# Mutating a minibinder against a gamma-glutamylcyclotransferase family protein

Our target was a gamma-glutamylcyclotransferase family protein from Chromatiaceae.

Target sequence: MRQRVFVYGTLLRGEVNHHLLAQAEFLGSHRTAACFSLYLLRAYPGAVRGGATAIRGEVYAVDHAGLRRLDRLEDYPALYDRRLLATPYGRAWIYLFRGSVRDRPLIPGGDWRSFAADPDSIRAAGVRRARDPKTRGPLLGDASRKTDAQRSDAEPVRSSV

Starting binder sequence: MLSEEELDKLADEMEEVVDEFFKKLGPEAERQRRLFKANPGYYRKGLKQYRKLRGDRKAFEKYLRKVAKELEQ

Predicted complex (target, then binder):
């Protein structure tokens, strides 16, 4: 039984890990609902829920062995978890980063391919850290967590982030 | 437990060793170098290994040789 995966980073066509999808059937491109954030995690991205970014990606059909290879790539379930996402091609797994994104740069527009193709992307991303003042309202989860400096935060119970 | 700043410094150190290791293997190993850095699982395990070895470069290079063989596939 084949399952579908939505990929948005180093597995995209033309990116360094795409060979892991060599036996997968490409179903088409897709842009998610604008309910995520995409962060740069050194040489690969990580999506998290929350925020207002629509992530651009591709949907592939994979068999059981293919999904296990992707789980190993993403160190699922320890480093990334995965959830089902509606797409025009059916529900597909999206990998969601489980680690801290504190102080990690946001990737603009949810578009890893364009970001990774720009030789100055690392510098530009370093200026736009996850605490970019315009990423979201301060109360939103997280953003930045509102945090910010106010350093306040005694204890964020769950504030958002 | 290391802070995020301390983990970033450790990752920078590991990446220098990784870069030099694959550079010594020659241009054919450039793909393996990129794969190591862009594979979250290998990267995370590599960083844990580097930390466990306390920066012992020769021991870490022995680990990288095993990883390089896996990445040839």
């Amino acid at each position: 039984m084949r399952q579908r995966v939505f990929v948005y980073g180093t597995l995209l066509r033309g990116e360094v890990n795409h060979h892991l999808l060599a036996q997968a059937e490409f179903l088409g491109s897709h842009r998610t609902a604008a309910c995520f954030s995409l962060y740069l995690l050194r040489a690969y991205p990580g999506a998290v829920r929350g925020g207002a970014t629509a992530i651009r990606g591709e949907v592939y059909a994979v068999d059981h062995a293919g999904l296990r290879r992707l789980d190993r790539l993403e160190d699922y379930p320890a480093l990334y978890d995965r959830r089902l996402l509606a797409t025009p091609y059916g529900r597909a797994w999206i990998y969601l980063f489980r680690g801290s994104v504190r102080d990690r740069p946001l990737i603009p527009g949810g578009d890893w391919r364009s970001f990774a193709a720009d030789p100055d992307s690392i510098r530009a991303a370093g200026v736009r850290r996850a605490r970019d003042p315009k990423t979201r309202g301060p109360l939103l989860g997280d953003a930045s967590r509102k945090t910010d400096a106010q350093r306040s935060d005694a204890e964020p119970v769950r504030s958002s982030v | 437990m290391l802070s995020e700043e301390e983990l970033d410094k450790l990752a920078d150190e590991m990446e220098e060793v990784v870069d030099e290791f694959f550079k010594k293997l020659g241009p054919e190993a450039e793909r393996q170098r990129r794969l190591f850095k862009a594979n979250p699982g290998y990267y995370r395990k590599g960083l844990k290994q580097y930390r466990k070895l306390r920066g012992d470069r020769k021991a870490f290079e022995k680990y990288l040789r095993k990883v390089a063989k896996e990445l040839e596939q």

Every structure and binding outcome here was computed, and none was measured in a laboratory.

## Helices 1 and 3

The first design carried E4Y and D12R in the binder's helix 1. Glu4 had hydrogen-bonded to target Ser100, and Asp12 had formed a salt bridge with target Arg42. The pair was predicted to destabilize the complex severely, and no reliable binding mode emerged. Repulsion between the arginines was a plausible cause, though the tyrosine may have contributed.

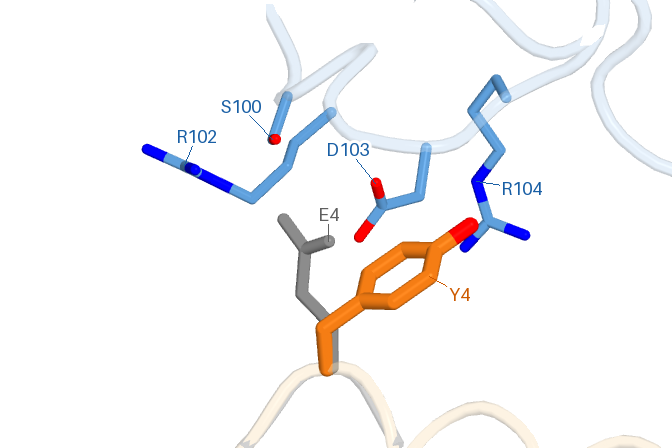
E4Y overlaid on the earlier pose, with the old side chain gray, the new one orange, and target Ser100, Arg102, Asp103 and Arg104 blue. Here and below, any dashes link polar atoms that lie close in one sampled model; the text follows the consensus of the predictions, so the two can differ.

Next came G41A in helix 3, where the glycine's backbone had hydrogen-bonded to that of target Leu73. Computed binding went up, and this became the parent sequence. Alanine kept the bond and nestled against target Leu73 and Asp75, while a shift in pose let binder Arg31 hydrogen-bond to target His19. The methyl group probably added packing and steadied the helix.

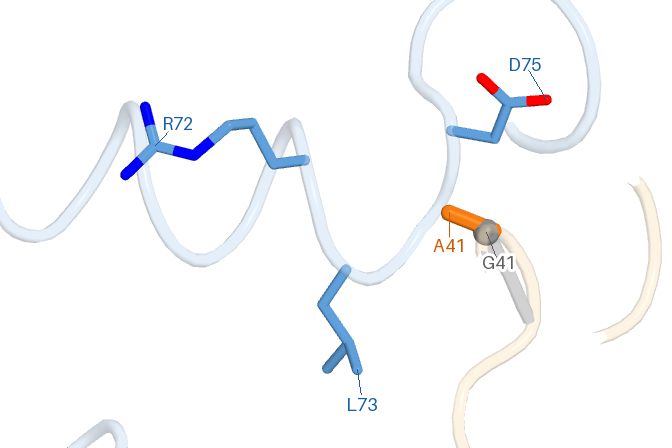
G41A beside target Arg72, Leu73 and Asp75.

D8K replaced an aspartate that had held target Arg42 through a salt bridge and a backbone hydrogen bond. This design scored below the parent sequence. The backbone bond survived, but the bridge disappeared and binder Ala41 slipped off target Asp75. Position 8 apparently benefited from a charge opposite to the arginine's.

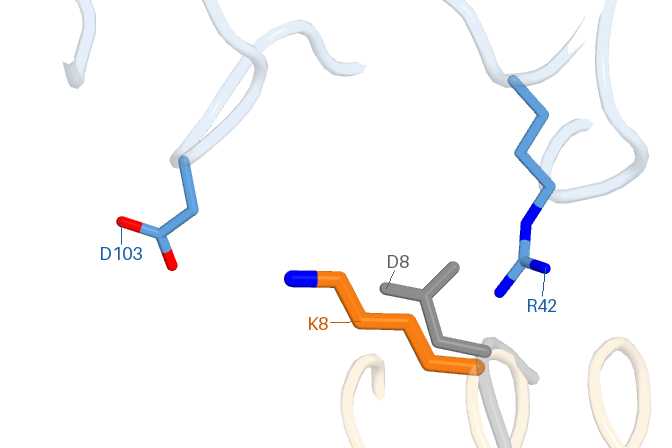
D8K near target Arg42 and Asp103, with the old binder overlaid on the new pose.

## Helix 2 and its neighbors

E15D shortened another salt-bridge partner of target Arg42, while L35D replaced a helix 2 leucine that had rested on target Val16, Asn17 and His19. Together they were expected to reduce affinity greatly. Binder Asp15 still bridged to Arg42, whereas Asp35 only grazed Val16 and His19. That made the lost hydrophobic packing the likelier cause, although neither mutation was tested alone.

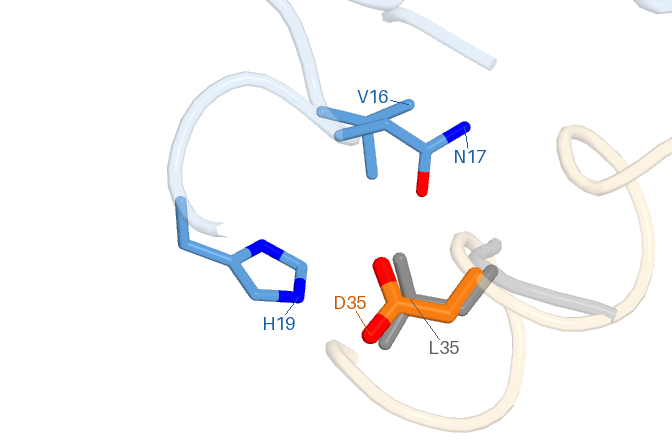
L35D facing target Val16, Asn17 and His19.

Another design changed that same leucine, L35F, along with R31E, at the arginine that had hydrogen-bonded to target His19. Computed binding went down. The phenylalanine lay against target Asn17 and His19 but lost Val16, and the glutamate found no lasting partner. Either the missing bond or the ring's different shape could have been responsible.

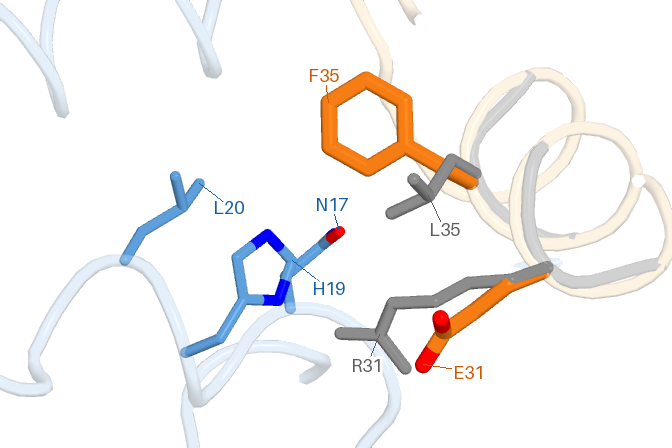
L35F and R31E near target Asn17, His19 and Leu20, with the old binder overlaid on the new pose.

L35D then returned alongside R44D, changing both the leucine on target Val16 and a helix 3 arginine that had paired with target Asp75. The combination was predicted to be strongly deleterious, and the binder could not be placed with confidence. Presumably it gave up hydrophobic contact while also setting one acid against another.

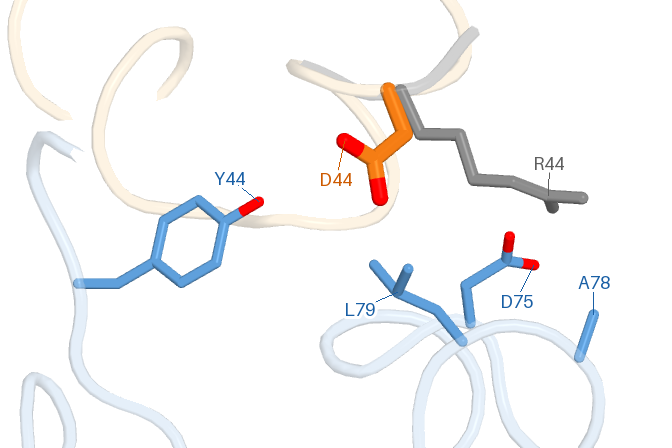
R44D overlaid on the earlier pose, near target Tyr44, Asp75 and Leu79.

## Around target Arg42 and Leu73

A11S added a hydroxyl to a helix 1 alanine that had only brushed target Arg42. It was predicted to be neutral, so the parent sequence stayed as it was. Serine made fuller contact with the arginine, apparently without adding much.

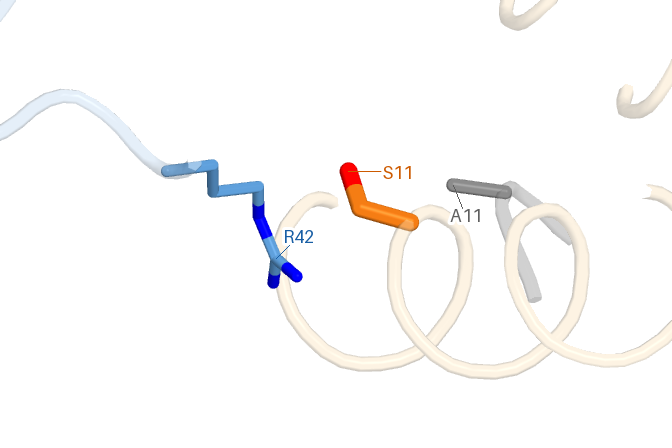
A11S next to target Arg42.

P40M and A41I came together in helix 3. Pro40 had sat among target Tyr44, Leu73 and Tyr80, and Ala41 against target Leu73 and Asp75. This design scored far below the parent sequence and gave no trustworthy pose. The larger side chains may have crowded a place where the backbones met, and losing proline's rigid ring may have loosened the start of the helix.

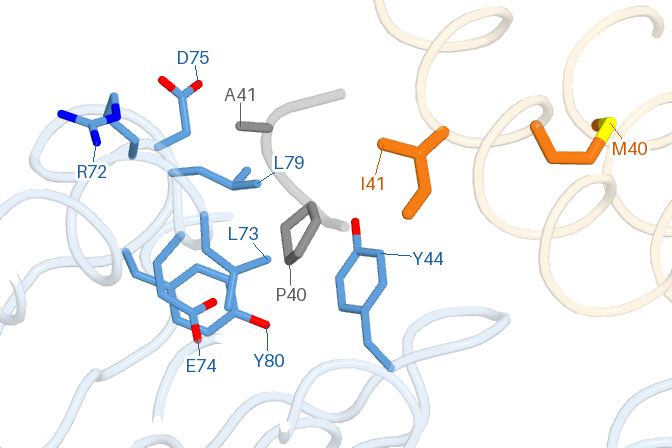
P40M and A41I overlaid on the earlier pose, among target Tyr44, Leu73, Asp75 and Tyr80.

What about A38S with A41F? Ala38 had made a backbone hydrogen bond to target Asn17, and Ala41 had its bond to target Leu73, plus packing on Leu73 and Asp75. The pair was expected to reduce affinity. Both bonds persisted, but the phenylalanine leaned on target Arg72 and Asp75 in a shifted pose. Bulk at position 41 was again a suspect, though the serine's share remained unknown.

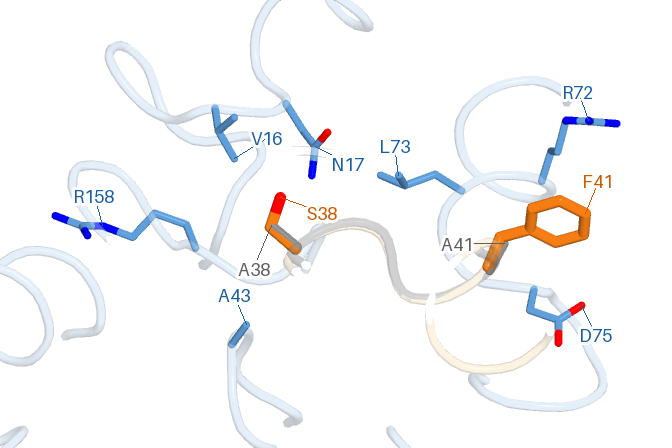
A38S and A41F near target Asn17, Arg72, Leu73 and Asp75, with the old binder overlaid on the new pose.

With D8Y, an aromatic ring replaced the aspartate paired with target Arg42. Computed binding went down sharply. Tyrosine merely skimmed target Arg42, Arg104 and Arg136, with neither the salt bridge nor the backbone hydrogen bond. Lysine had at least preserved the latter, which may explain its milder effect.

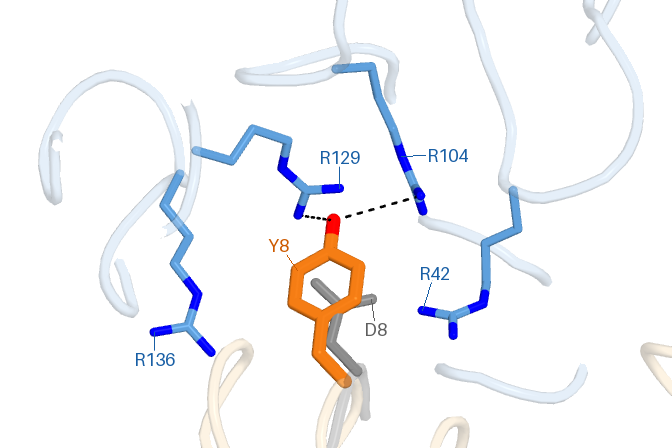
D8Y among target Arg42, Arg104, Arg129 and Arg136, with the old binder overlaid on the new pose.

## Helix 3 opposite target Asp75

The next design combined R44W, at the arginine bridged to target Asp75, with Y63H, at a helix 4 tyrosine that had no persistent target contact. It was predicted to stabilize the complex, and both mutations entered the parent sequence. The pose moved, and tryptophan traded the salt bridge for packing along target Leu139 through Ala143. Its broad ring was the likely source of the gain, but an indirect effect of binder His63, still without a steady partner, could not be excluded.

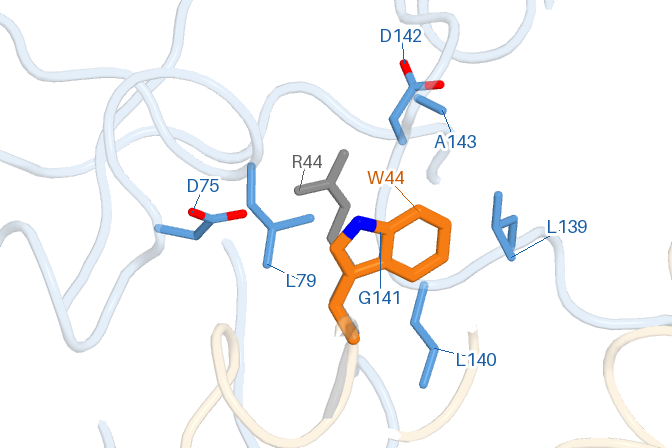
R44W with target Asp75, Leu79 and Leu139 through Ala143, the old binder overlaid on the new pose.

A41G then restored the starting glycine, where alanine had been bonding to target Leu73 and touching target Asp75. The reversion was predicted to be highly deleterious. The backbone bond remained, but the Asp75 packing vanished. So small a lost contact hardly explained so large an effect, suggesting that alanine also helped hold the helix in shape.

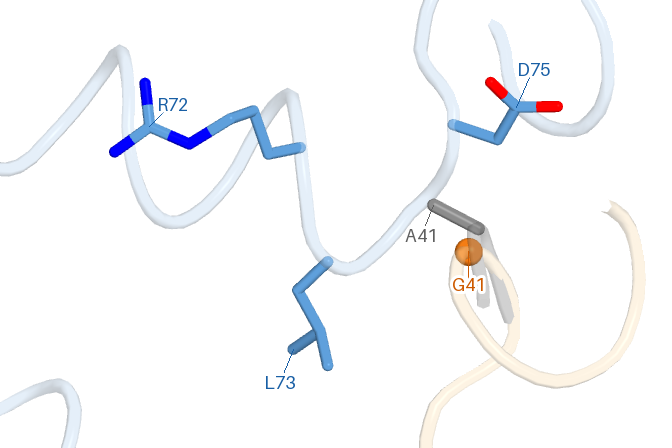
A41G beside target Arg72, Leu73 and Asp75.

## Helix 1 opposite target Arg42

E15Q swapped an acid for its amide, at the glutamate that had formed a salt bridge with target Arg42. The design scored below the parent sequence. Glutamine still reached the arginine, but through a hydrogen bond alone. Since the side chains were nearly the same size, charge was probably the difference.

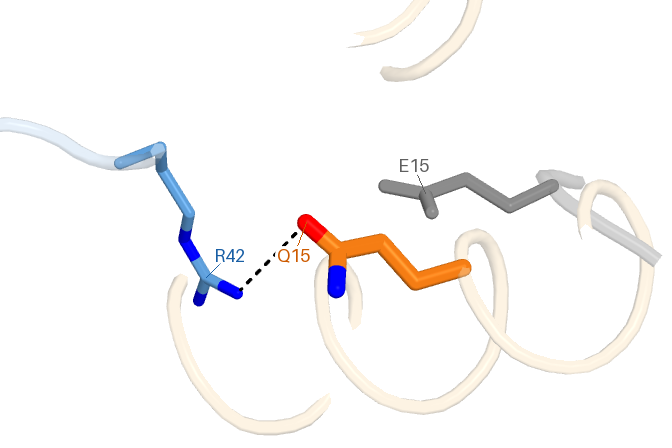
E15Q facing target Arg42.

D8Q and D12N changed the neighboring acids. Both had bridged to target Arg42, and in this parent sequence Asp8 had also reached target Arg104 and Arg129. The mutations were predicted to destabilize the complex. Each amide hydrogen-bonded to Arg42, but the salt bridges were gone, and neutral partners seemed a poor substitute on this basic patch.

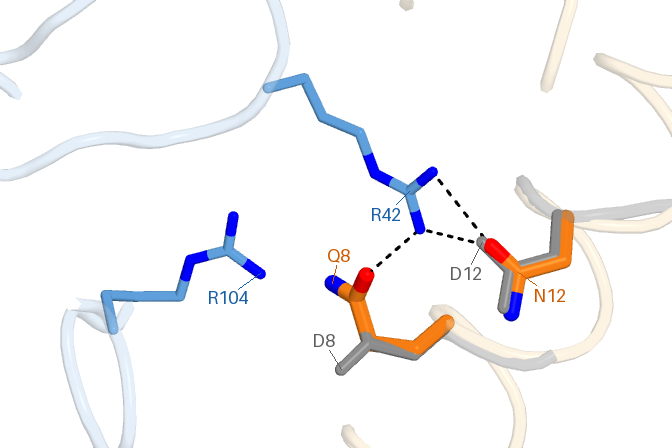
D8Q and D12N near target Arg42 and Arg104, with the old binder overlaid on the new pose.

A11K put a lysine in place of the alanine that by now rested against target Arg42. It was expected to enhance affinity and joined the parent sequence. Lysine lay against Arg42, close to the like charges of that residue and target Arg104, and in the shifted pose binder Trp44 gained contact with target Leu79. The contacts did not clearly explain the benefit; perhaps packing by the long side chain, or the repositioning, outweighed the repulsion.

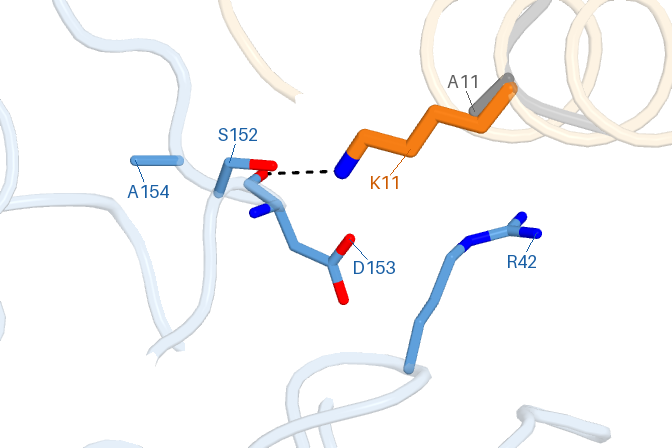
A11K near target Arg42, Ser152, Asp153 and Ala154, with the old binder overlaid on the new pose.

One helical turn along, E15R put an arginine in place of the glutamate bridged to target Arg42. Computed binding went down steeply, and no dependable pose was found. Unlike A11K, this mutation removed a salt bridge as it added positive charge, probably turning attraction into repulsion.

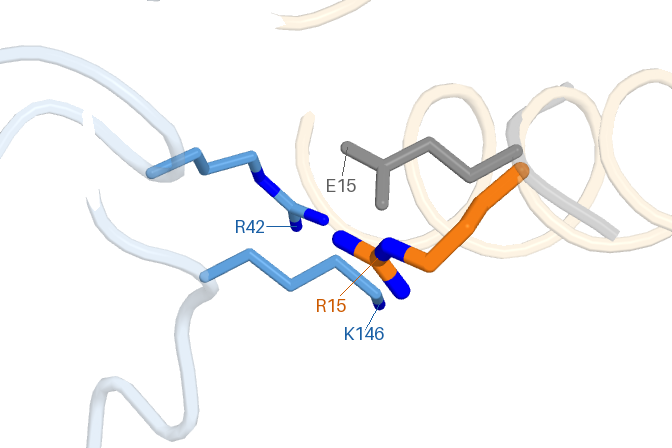
E15R overlaid on the earlier pose, near target Arg42 and Lys146.

## The whole interface

The best design carried A11K, G41A, R44W and Y63H. It scored far above the starting binder, with a confidently predicted interface.

Final binder sequence: MLSEEELDKLKDEMEEVVDEFFKKLGPEAERQRRLFKANPAYYWKGLKQYRKLRGDRKAFEKHLRKVAKELEQ

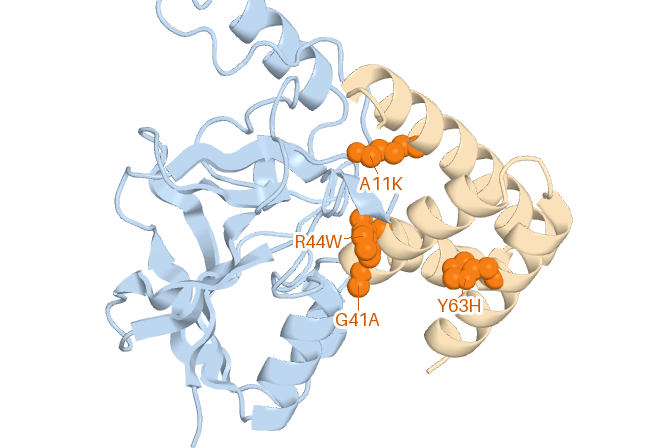
The whole final complex, with the target pale blue, the binder pale orange, and side chains that differ from the start as orange spheres.

So what did this target want? The predictions favored acids at binder positions 8, 12 and 15, gathered around target Arg42, with Asp8 also reaching target Arg104. Designs that neutralized or reversed those charges all fared worse, although position 12 was never changed alone. Nearby position 11 nevertheless favored lysine.

On helix 2, the predictions supported keeping hydrophobic Leu35 against target Val16 and Arg31 bonded to target His19. On helix 3, they favored Pro40 among target Tyr44, Leu73 and Tyr80, a small alanine at 41 where the backbones met, and a broad aromatic at 44, where tryptophan ended up against target Leu79 and Pro156. Among these positions, only 41 was tested by itself.

The predictions argued against glycine at 41 and, on the less direct evidence of paired mutations, against bulky side chains at 40 and 41 and aspartate at 35 or 44.